Fitting a nanobody to a helix and its neighbouring loops

The site on this DUF2380 domain-containing protein from Acidobacteriota posed a problem of mixed chemistry. A helix displayed charged and small nonpolar side chains close together, while nearby loops offered proline rings and exposed backbone. A binder had to cover the nonpolar surface without stranding the polar groups. All structures and binding effects here were computed, not measured, and may be mistaken.

Target sequence: MRRASVWLVMVCALSGCASDPVPFTDAKAQTLEFIGWEQEIRLTPQQEAVKRAALEALPAACCGDNSAYTCCCPCNLSRSIWGLSQYLVAKQNYSASQVKDKVSEWVAFVNPKGFSGDSCYRGGCPRPFSENGCGGMNPNQVSF

Starting nanobody, numbered sequentially along the chain: EVQLVESGGGLVQAGGSLRLSCVASGIDISSHWLAWYRQPPGNERDWVATIVNEREYYADSVKGRFTVSRDNAKNTLYLQMNSLEPEDTATYYCWDFQYNIWGQGTLVTVSS

Backbone model:
């Protein structure tokens, strides 16, 4: 019997970490995984409306005159946000509010310093995450 | 309507401590990505710390000295600053990612 696990699960379940369908642990590996979800997961019009509502409520991390839904370049960060959102809506039945919060956690995990609002316009799309960039433009190769 | 207001800045001797507060109004920040930044005199704004859910992140220059925390009941973000150094002198700002809003800043001066 896992009494210590029950205690940890109960505490994490109240905070959501143990029941989290997508725990963030590896920015590089999970960026690639989420980009794959963007390519694989197709949304119904109703599901697309949920994704749109969530992501239009967030600023684009890299360009201050766009939302996270549109973003000014299809960089690896943007693709990962779209793919994560698609998975949460289609496979986990997340609401727009839940997607918004989970995506915010993802962007903070990838770059806890945050991005300047003009990263995209300052050449950020091809730069690695470590240089306040968006992880590159090649969906098969994330630049760290 | 939506506001972040920092307080708790002031003059402190090197080695001392301060606690900054950032009170949010018009929004519930309990699940938000919140951060502290600072702008030293004559310099650019630098990241200090981030809190989102159970995760805390710190700039290397403040690790072990500063602690970010949140009180959901008071809708308030905190920065506990210990072992302050003159290099910590700056205006400190809080930031909410979801609304992309900043506070007005609170000045911290660390005298040697």
């Amino acid at each position: 019997m896992r009494r210590a696990s029950v205690w940890l699960v109960m505490v994490c379940a109240l905070s959501g970490c143990a029941s989290d369908p997508v725990p963030f642990t590896d920015a590089k590996a999970q960026t690639l995984e989420f980009i794959g979800w963007e390519q694989e997961i197709r949304l119904t019009p109703q599901q697309e409306a949920v994704k749109r509502a969530a992501l239009e409520a967030l600023p684009a991390a890299c360009c201050g005159d766009n939302s996270a839904y549109t973003c000014c370049c299809p960089c690896n960060l943007s693709r990962s946000i779209w793919g994560l959102s698609q998975y949460l809506v289609a496979k986990q039945n997340y609401s727009a509010s839940q997607v918004k919060d989970k995506v915010s956690e993802w962007v903070a995990f990838v770059n806890p310093k945050g991005f300047s609002g003009d990263s995209c316009y300052r050449g950020g799309c091809p730069r690695p995450f470590s240089e306040n960039g968006c992880g590159g433009m090649n969906p098969n190769q994330v630049s760290f | 309507e939506v506001q972040l207001v920092e307080s708790g800045g002031g003059l402190v001797q090197a080695g001392g401590s301060l606690r900054l507060s950032c009170v949010a109004s018009g929004i519930d920040i309990s699940s938000h990505w919140l951060a502290w930044y600072r702008q030293p005199p004559g310099n650019e704004r630098d990241w200090v710390a981030t809190i989102v859910n159970e995760r805390e992140y710190y700039a290397d220059s403040v690790k072990g000295r500063f602690t970010v925390s949140r009180d959901n009941a008071k809708n308030t973000l905190y920065l506990q600053m210990n072992s302050l150094e003159p290099e910590d002198t700056a205006t400190y700002y809080c930031w909410d990612f979801q609304y992309n809003i900043w506070g007005q800043g609170t000045l911290v001066t660390v005298s040697s």

The target's helix carried K100, D101, S104, E105, V107, A108 and F109. One loop ran on through P112, K113, G114 and F115, and another supplied L58 and P59. The binder approached with positions 31 and 33 in CDR1, 50 to 57 in CDR2, and 95 to 100 in CDR3. Its framework residues Y37 and W47 hydrogen-bonded to the backbone of target K113 and P112, respectively. Each step altered the working design, the best so far, and all substitutions were in the binder.

Step 1 changed W to F at position 33, R to K at 55 and F to L at 97. W33 had packed on target V107, A108, P112 and G114. R55 had bonded to the backbone of target F24 and rested on F109, while F97 had covered L58, P59 and S104. Together, the substitutions produced a large predicted gain in binding and were carried forward. F33 kept the same partners, K55 grazed E105, and L97 brushed P59, V107 and F115. Binder Y57 gained contact with A108, and binder W95 with G114. Smaller side chains may have let the surfaces settle closer, though no single substitution could be credited.

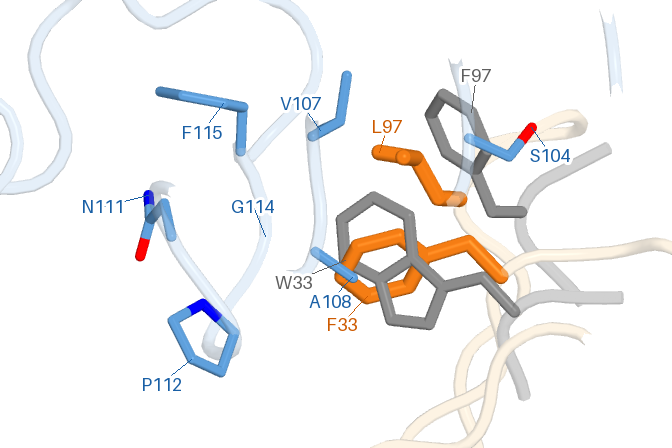
W to F at 33 and F to L at 97, with old side chains gray, new ones orange, and target residues including V107, A108 and P112 blue. Here and below, any dashes link polar atoms that lie close in one sampled model; only those that persist from model to model count as bonds in the text.

Step 2 changed V to I at position 52, which lay against target S104, E105 and A108. The variant was expected to bind far less avidly than the working design. No reliable binding arrangement emerged, so its contacts could not be read. Isoleucine adds just one methylene, suggesting that there was little spare room against the helix.

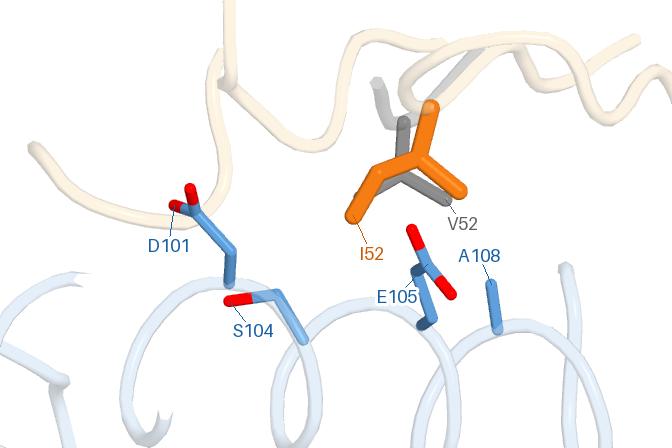
V to I at 52, beside target S104, E105 and A108.

Step 3 changed F to Y at position 33, N to P at 53 and L to D at 97. F33 occupied the V107–G114 patch, N53 hydrogen-bonded to target E105 and the D101 backbone, and L97 lightly met P59, V107 and F115. In the prediction, this mutant looked like a long stride backward, with no dependable placement. Proline lacks asparagine's hydrogen-bonding groups, and the other substitutions brought polar groups to nonpolar surface, so any could have contributed.

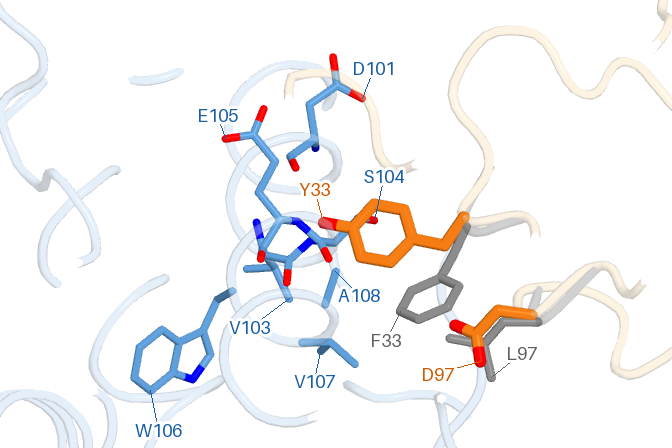
F to Y at 33 and L to D at 97, overlaid on the earlier pose near target S104, V107 and A108.

Step 4 changed F to V at position 33, T to W at 50 and Q to I at 98. F33 covered its nonpolar patch, T50 bonded to the target's P112 backbone, and Q98 touched L58. These changes made a much poorer predicted binder, whose position was uncertain. Valine may have left a gap, while tryptophan replaced a small hydroxyl-bearing side chain with considerable bulk.

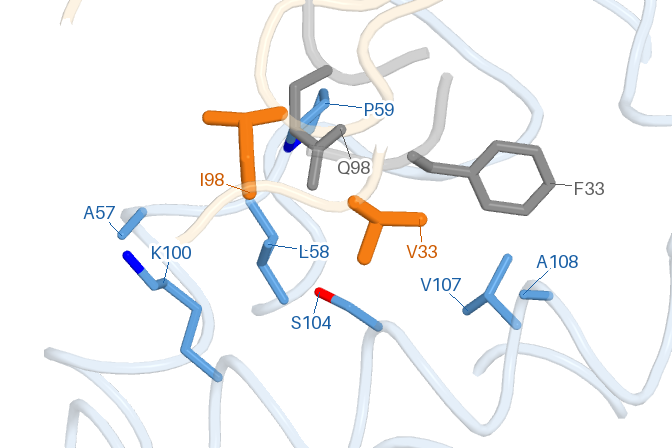
F to V at 33 and Q to I at 98, near target L58, P59 and V107.

Step 5 changed Y to D at position 57, whose ring lay across target A108, F109 and P112. The substitution produced a large computed loss in binding, and no credible complex was found. A short, charged side chain probably could not replace a broad ring on these nonpolar residues.

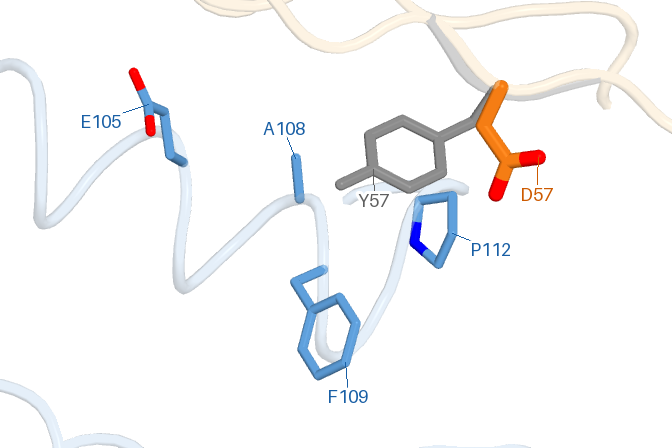
Y to D at 57, overlaid on the earlier pose by target A108, F109 and P112.

Step 6 changed Y to F at position 57, L to I at 97 and N to T at 100. Y57 covered A108, F109 and P112, L97 skimmed P59, V107 and F115, and binder N100 grazed target S116 and G117. The variant was predicted to bind less avidly than the working design. F57 kept the ring's partners, I97 packed on G114 and F115, and T100 made no lasting contact. These contacts did not clearly explain the decline.

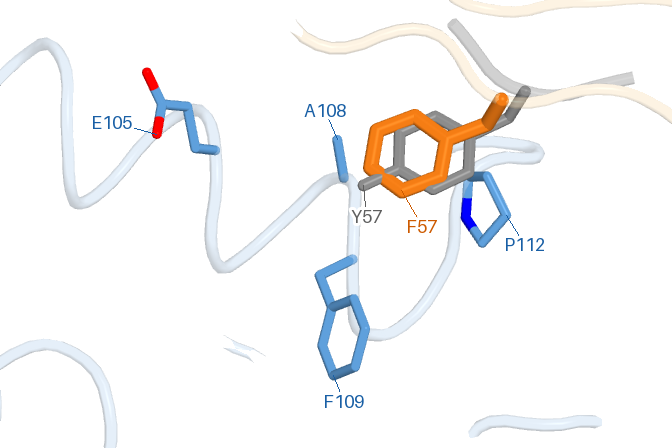
Y to F at 57, against target A108, F109 and P112.

Step 7 changed F to L at position 33, the residue packed on target V107, A108, P112 and G114. The modelled mutant looked much worse and could not be placed reliably. Leucine is also hydrophobic, so the patch apparently needed the size or flat shape of a ring as well.

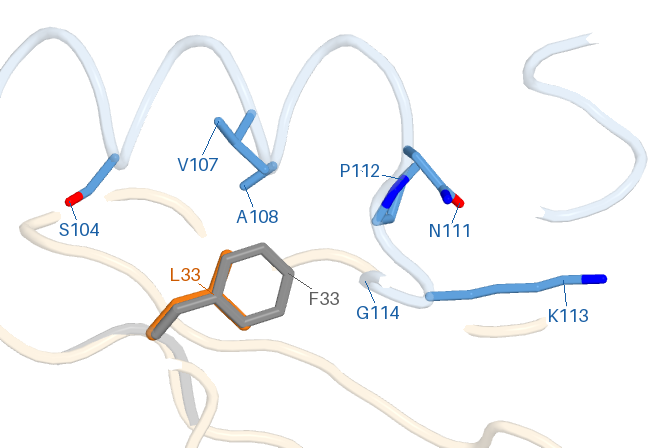
F to L at 33, overlaid on the earlier pose by target V107, A108 and P112.

Step 8 changed Y to M at position 57, over target A108, F109 and P112. Relative to the working design, this made a far poorer predicted binder, with no well-defined orientation. A flexible nonpolar chain seemed unable to stand in for tyrosine's rigid face.

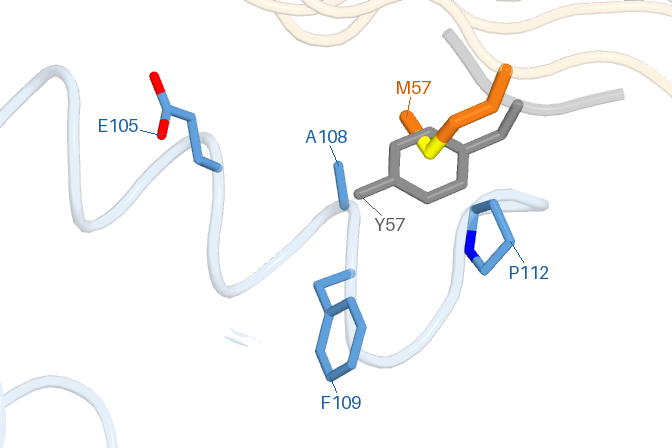
Y to M at 57, near target A108, F109 and P112.

Step 9 changed F to M at position 33, T to Q at 50 and Y to L at 57. All three original residues met target P112, the rings by packing and T50 through a backbone hydrogen bond. The combination produced a steep predicted loss in binding and left the arrangement unresolved. Losing both rings was a plausible cause, which obscured any effect of the longer glutamine.

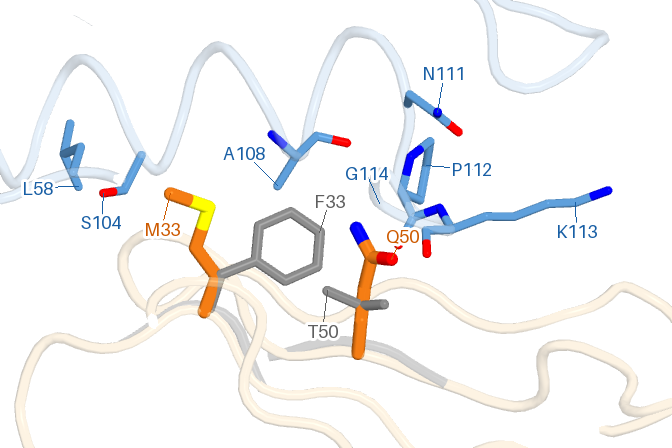
F to M at 33 and T to Q at 50, overlaid on the earlier pose near target A108, P112 and K113.

Step 10 changed F to W at position 33, N to H at 53 and K to D at 55. F33 sat on the V107–G114 patch, N53 bonded to D101 and E105, and K55 grazed E105. The variant was expected to bind much less avidly, and no trustworthy complex appeared. Tryptophan had fitted in the starting design, so suspicion fell more on histidine disturbing the hydrogen bonds or aspartate repelling target E105.

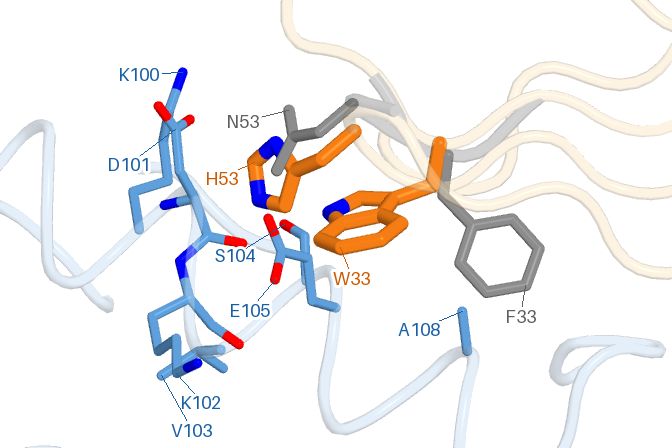
F to W at 33 and N to H at 53, overlaid on the earlier pose near target D101, E105 and A108.

Step 11 changed only F to Y at position 33, amid target V107, A108, P112 and G114. By computation, the mutant looked like a major setback, with no convincing fit. The added hydroxyl may have clashed or been buried without a partner. This substitution alone could have accounted for the loss in step 3.

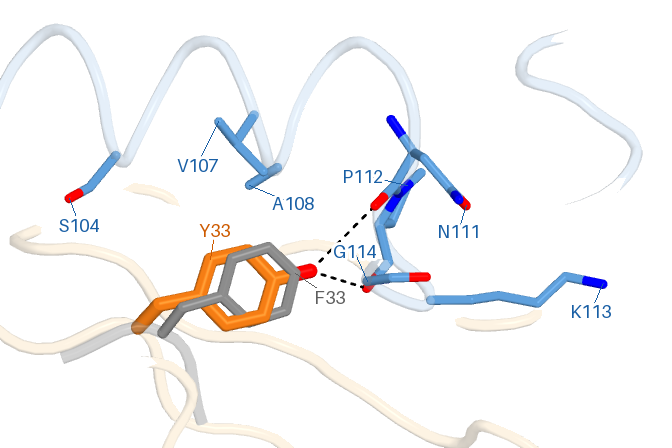
F to Y at 33, among target V107, A108, P112 and G114.

Step 12 changed F to S at position 33, N to F at 53 and Y to F at 57. The original rings shared target A108 and P112, while N53 bonded to D101 and E105. The result was a much poorer predicted binder that could not be positioned with confidence. Serine probably left nonpolar surface uncovered, and F53 could offer the acidic residues no side-chain hydrogen bond.

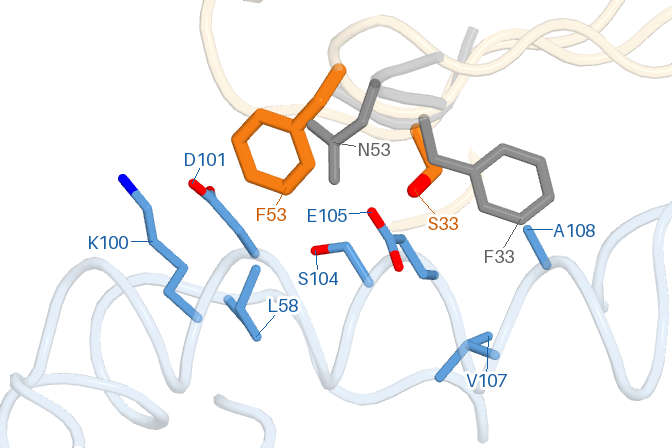
F to S at 33 and N to F at 53, near target D101, E105 and V107.

Step 13 changed Q to D at position 98, which touched target L58. The substitution produced a predicted gain in binding and joined the working design. D98 packed on P59, while binder N53 gained packing on D101 and binder L97 on G114. The shorter side chain may have seated CDR3 better. Attraction to nearby target K100 was also possible, although no salt bridge was seen.

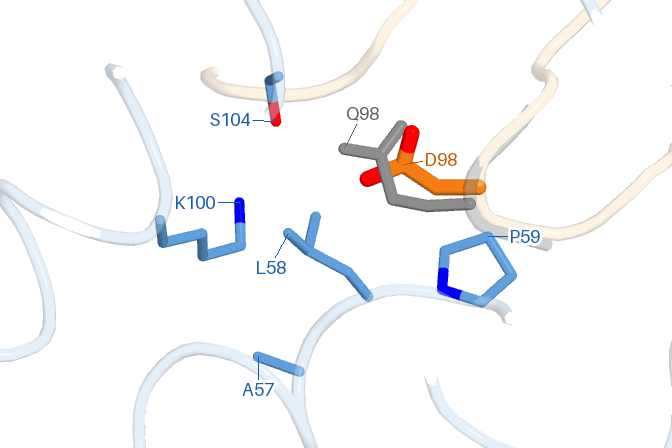
Q to D at 98, near target L58, P59 and K100.

Step 14 changed F to H at position 33, Y to L at 57 and L to K at 97. The rings covered the surface around target A108 and P112, and L97 rested on G114. The variant was predicted to bind far less avidly than the updated working design, and its placement was unreliable. Histidine and lysine brought polarity to nonpolar contacts while leucine removed a ring, so the causes could not be separated.

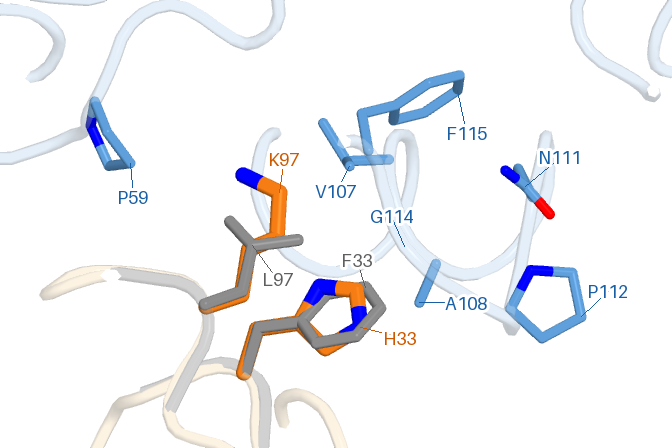
F to H at 33 and L to K at 97, overlaid on the earlier pose near target V107, G114 and F115.

Step 15 changed Y to V at position 57, on target A108, F109 and P112. The modelled mutant looked far weaker, with no dependable binding mode. Valine was probably too small to span these residues, consistent with the other nonaromatic replacements.

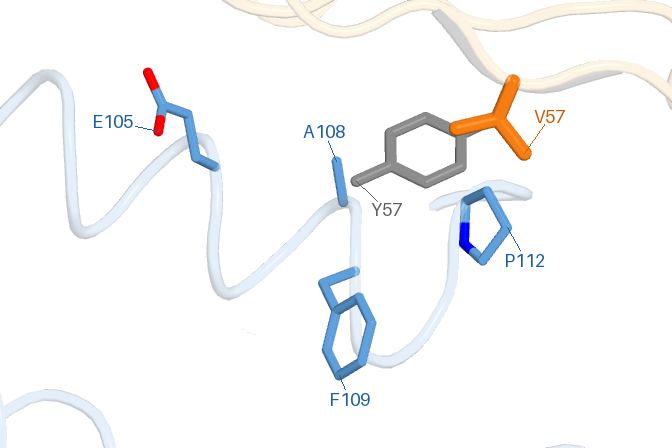
Y to V at 57, overlaid on the earlier pose by target A108, F109 and P112.

Step 16 changed S to V at position 31, Y to W at 57 and D to Y at 98. S31 hydrogen-bonded to target K100, Y57 covered A108, F109 and P112, and D98 touched P59. Together, the changes made a much poorer predicted binder. V31 lost steady contact, W57 kept the same partners, and Y98 packed on L58 and bonded to S104. Removing a hydroxyl and a negative charge near target K100 may have outweighed the new contacts, though tryptophan could also have contributed.

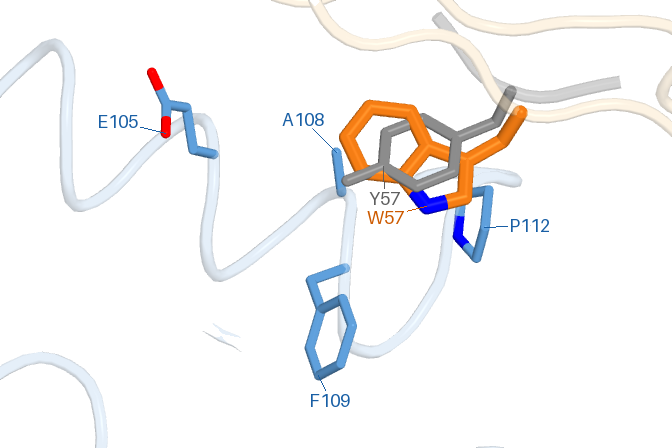
Y to W at 57, against target A108, F109 and P112.

Step 17 changed F to Y at position 33, N to H at 53 and Y to Q at 57. The original rings flanked target A108 and P112, and N53 engaged D101 and E105. The combination produced a large computed loss in binding, without a credible complex. Y33 had already been costly alone, and losing the ring at 57 probably added to the damage.

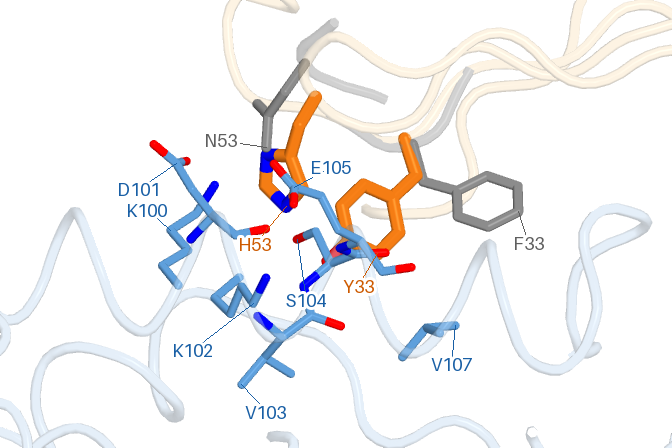
F to Y at 33 and N to H at 53, overlaid on the earlier pose near target D101, E105 and V107.

The best design overall came from step 13 and carried W to F at 33, R to K at 55, F to L at 97 and Q to D at 98. It was predicted to bind far better than the start, with moderate confidence in the modelled interface.

Final sequence: EVQLVESGGGLVQAGGSLRLSCVASGIDISSHFLAWYRQPPGNERDWVATIVNEKEYYADSVKGRFTVSRDNAKNTLYLQMNSLEPEDTATYYCWDLDYNIWGQGTLVTVSS

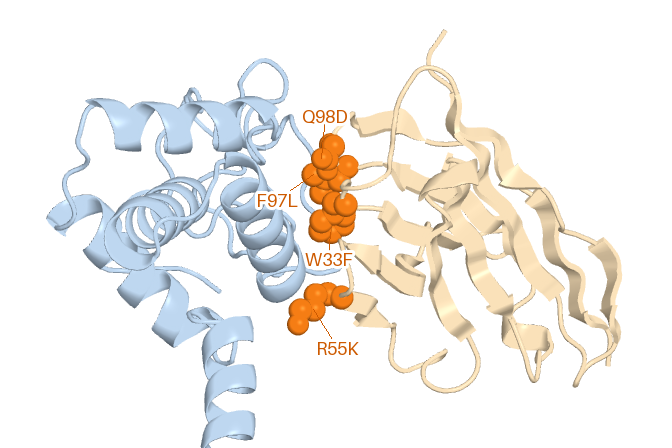
The final complex, with target pale blue, binder pale orange, and side chains that differ from the start as orange spheres.

The predictions favored two binder rings around target A108 and P112: phenylalanine at 33, reaching V107 and G114, and tyrosine at 57, reaching F109. They favored a compact valine at 52 against the helix and aspartate at 98 beside P59. Less certainly, since these were never changed alone, they favored polar S31, N53 and K55 along the target's charged residues, T50 at the P112 backbone, and leucine at 97 by G114. Binder Y37, W47 and W95 also held that loop but were never varied. The changes to avoid were a hydroxyl or loss of the ring at 33, a nonaromatic residue at 57, and extra bulk at 52.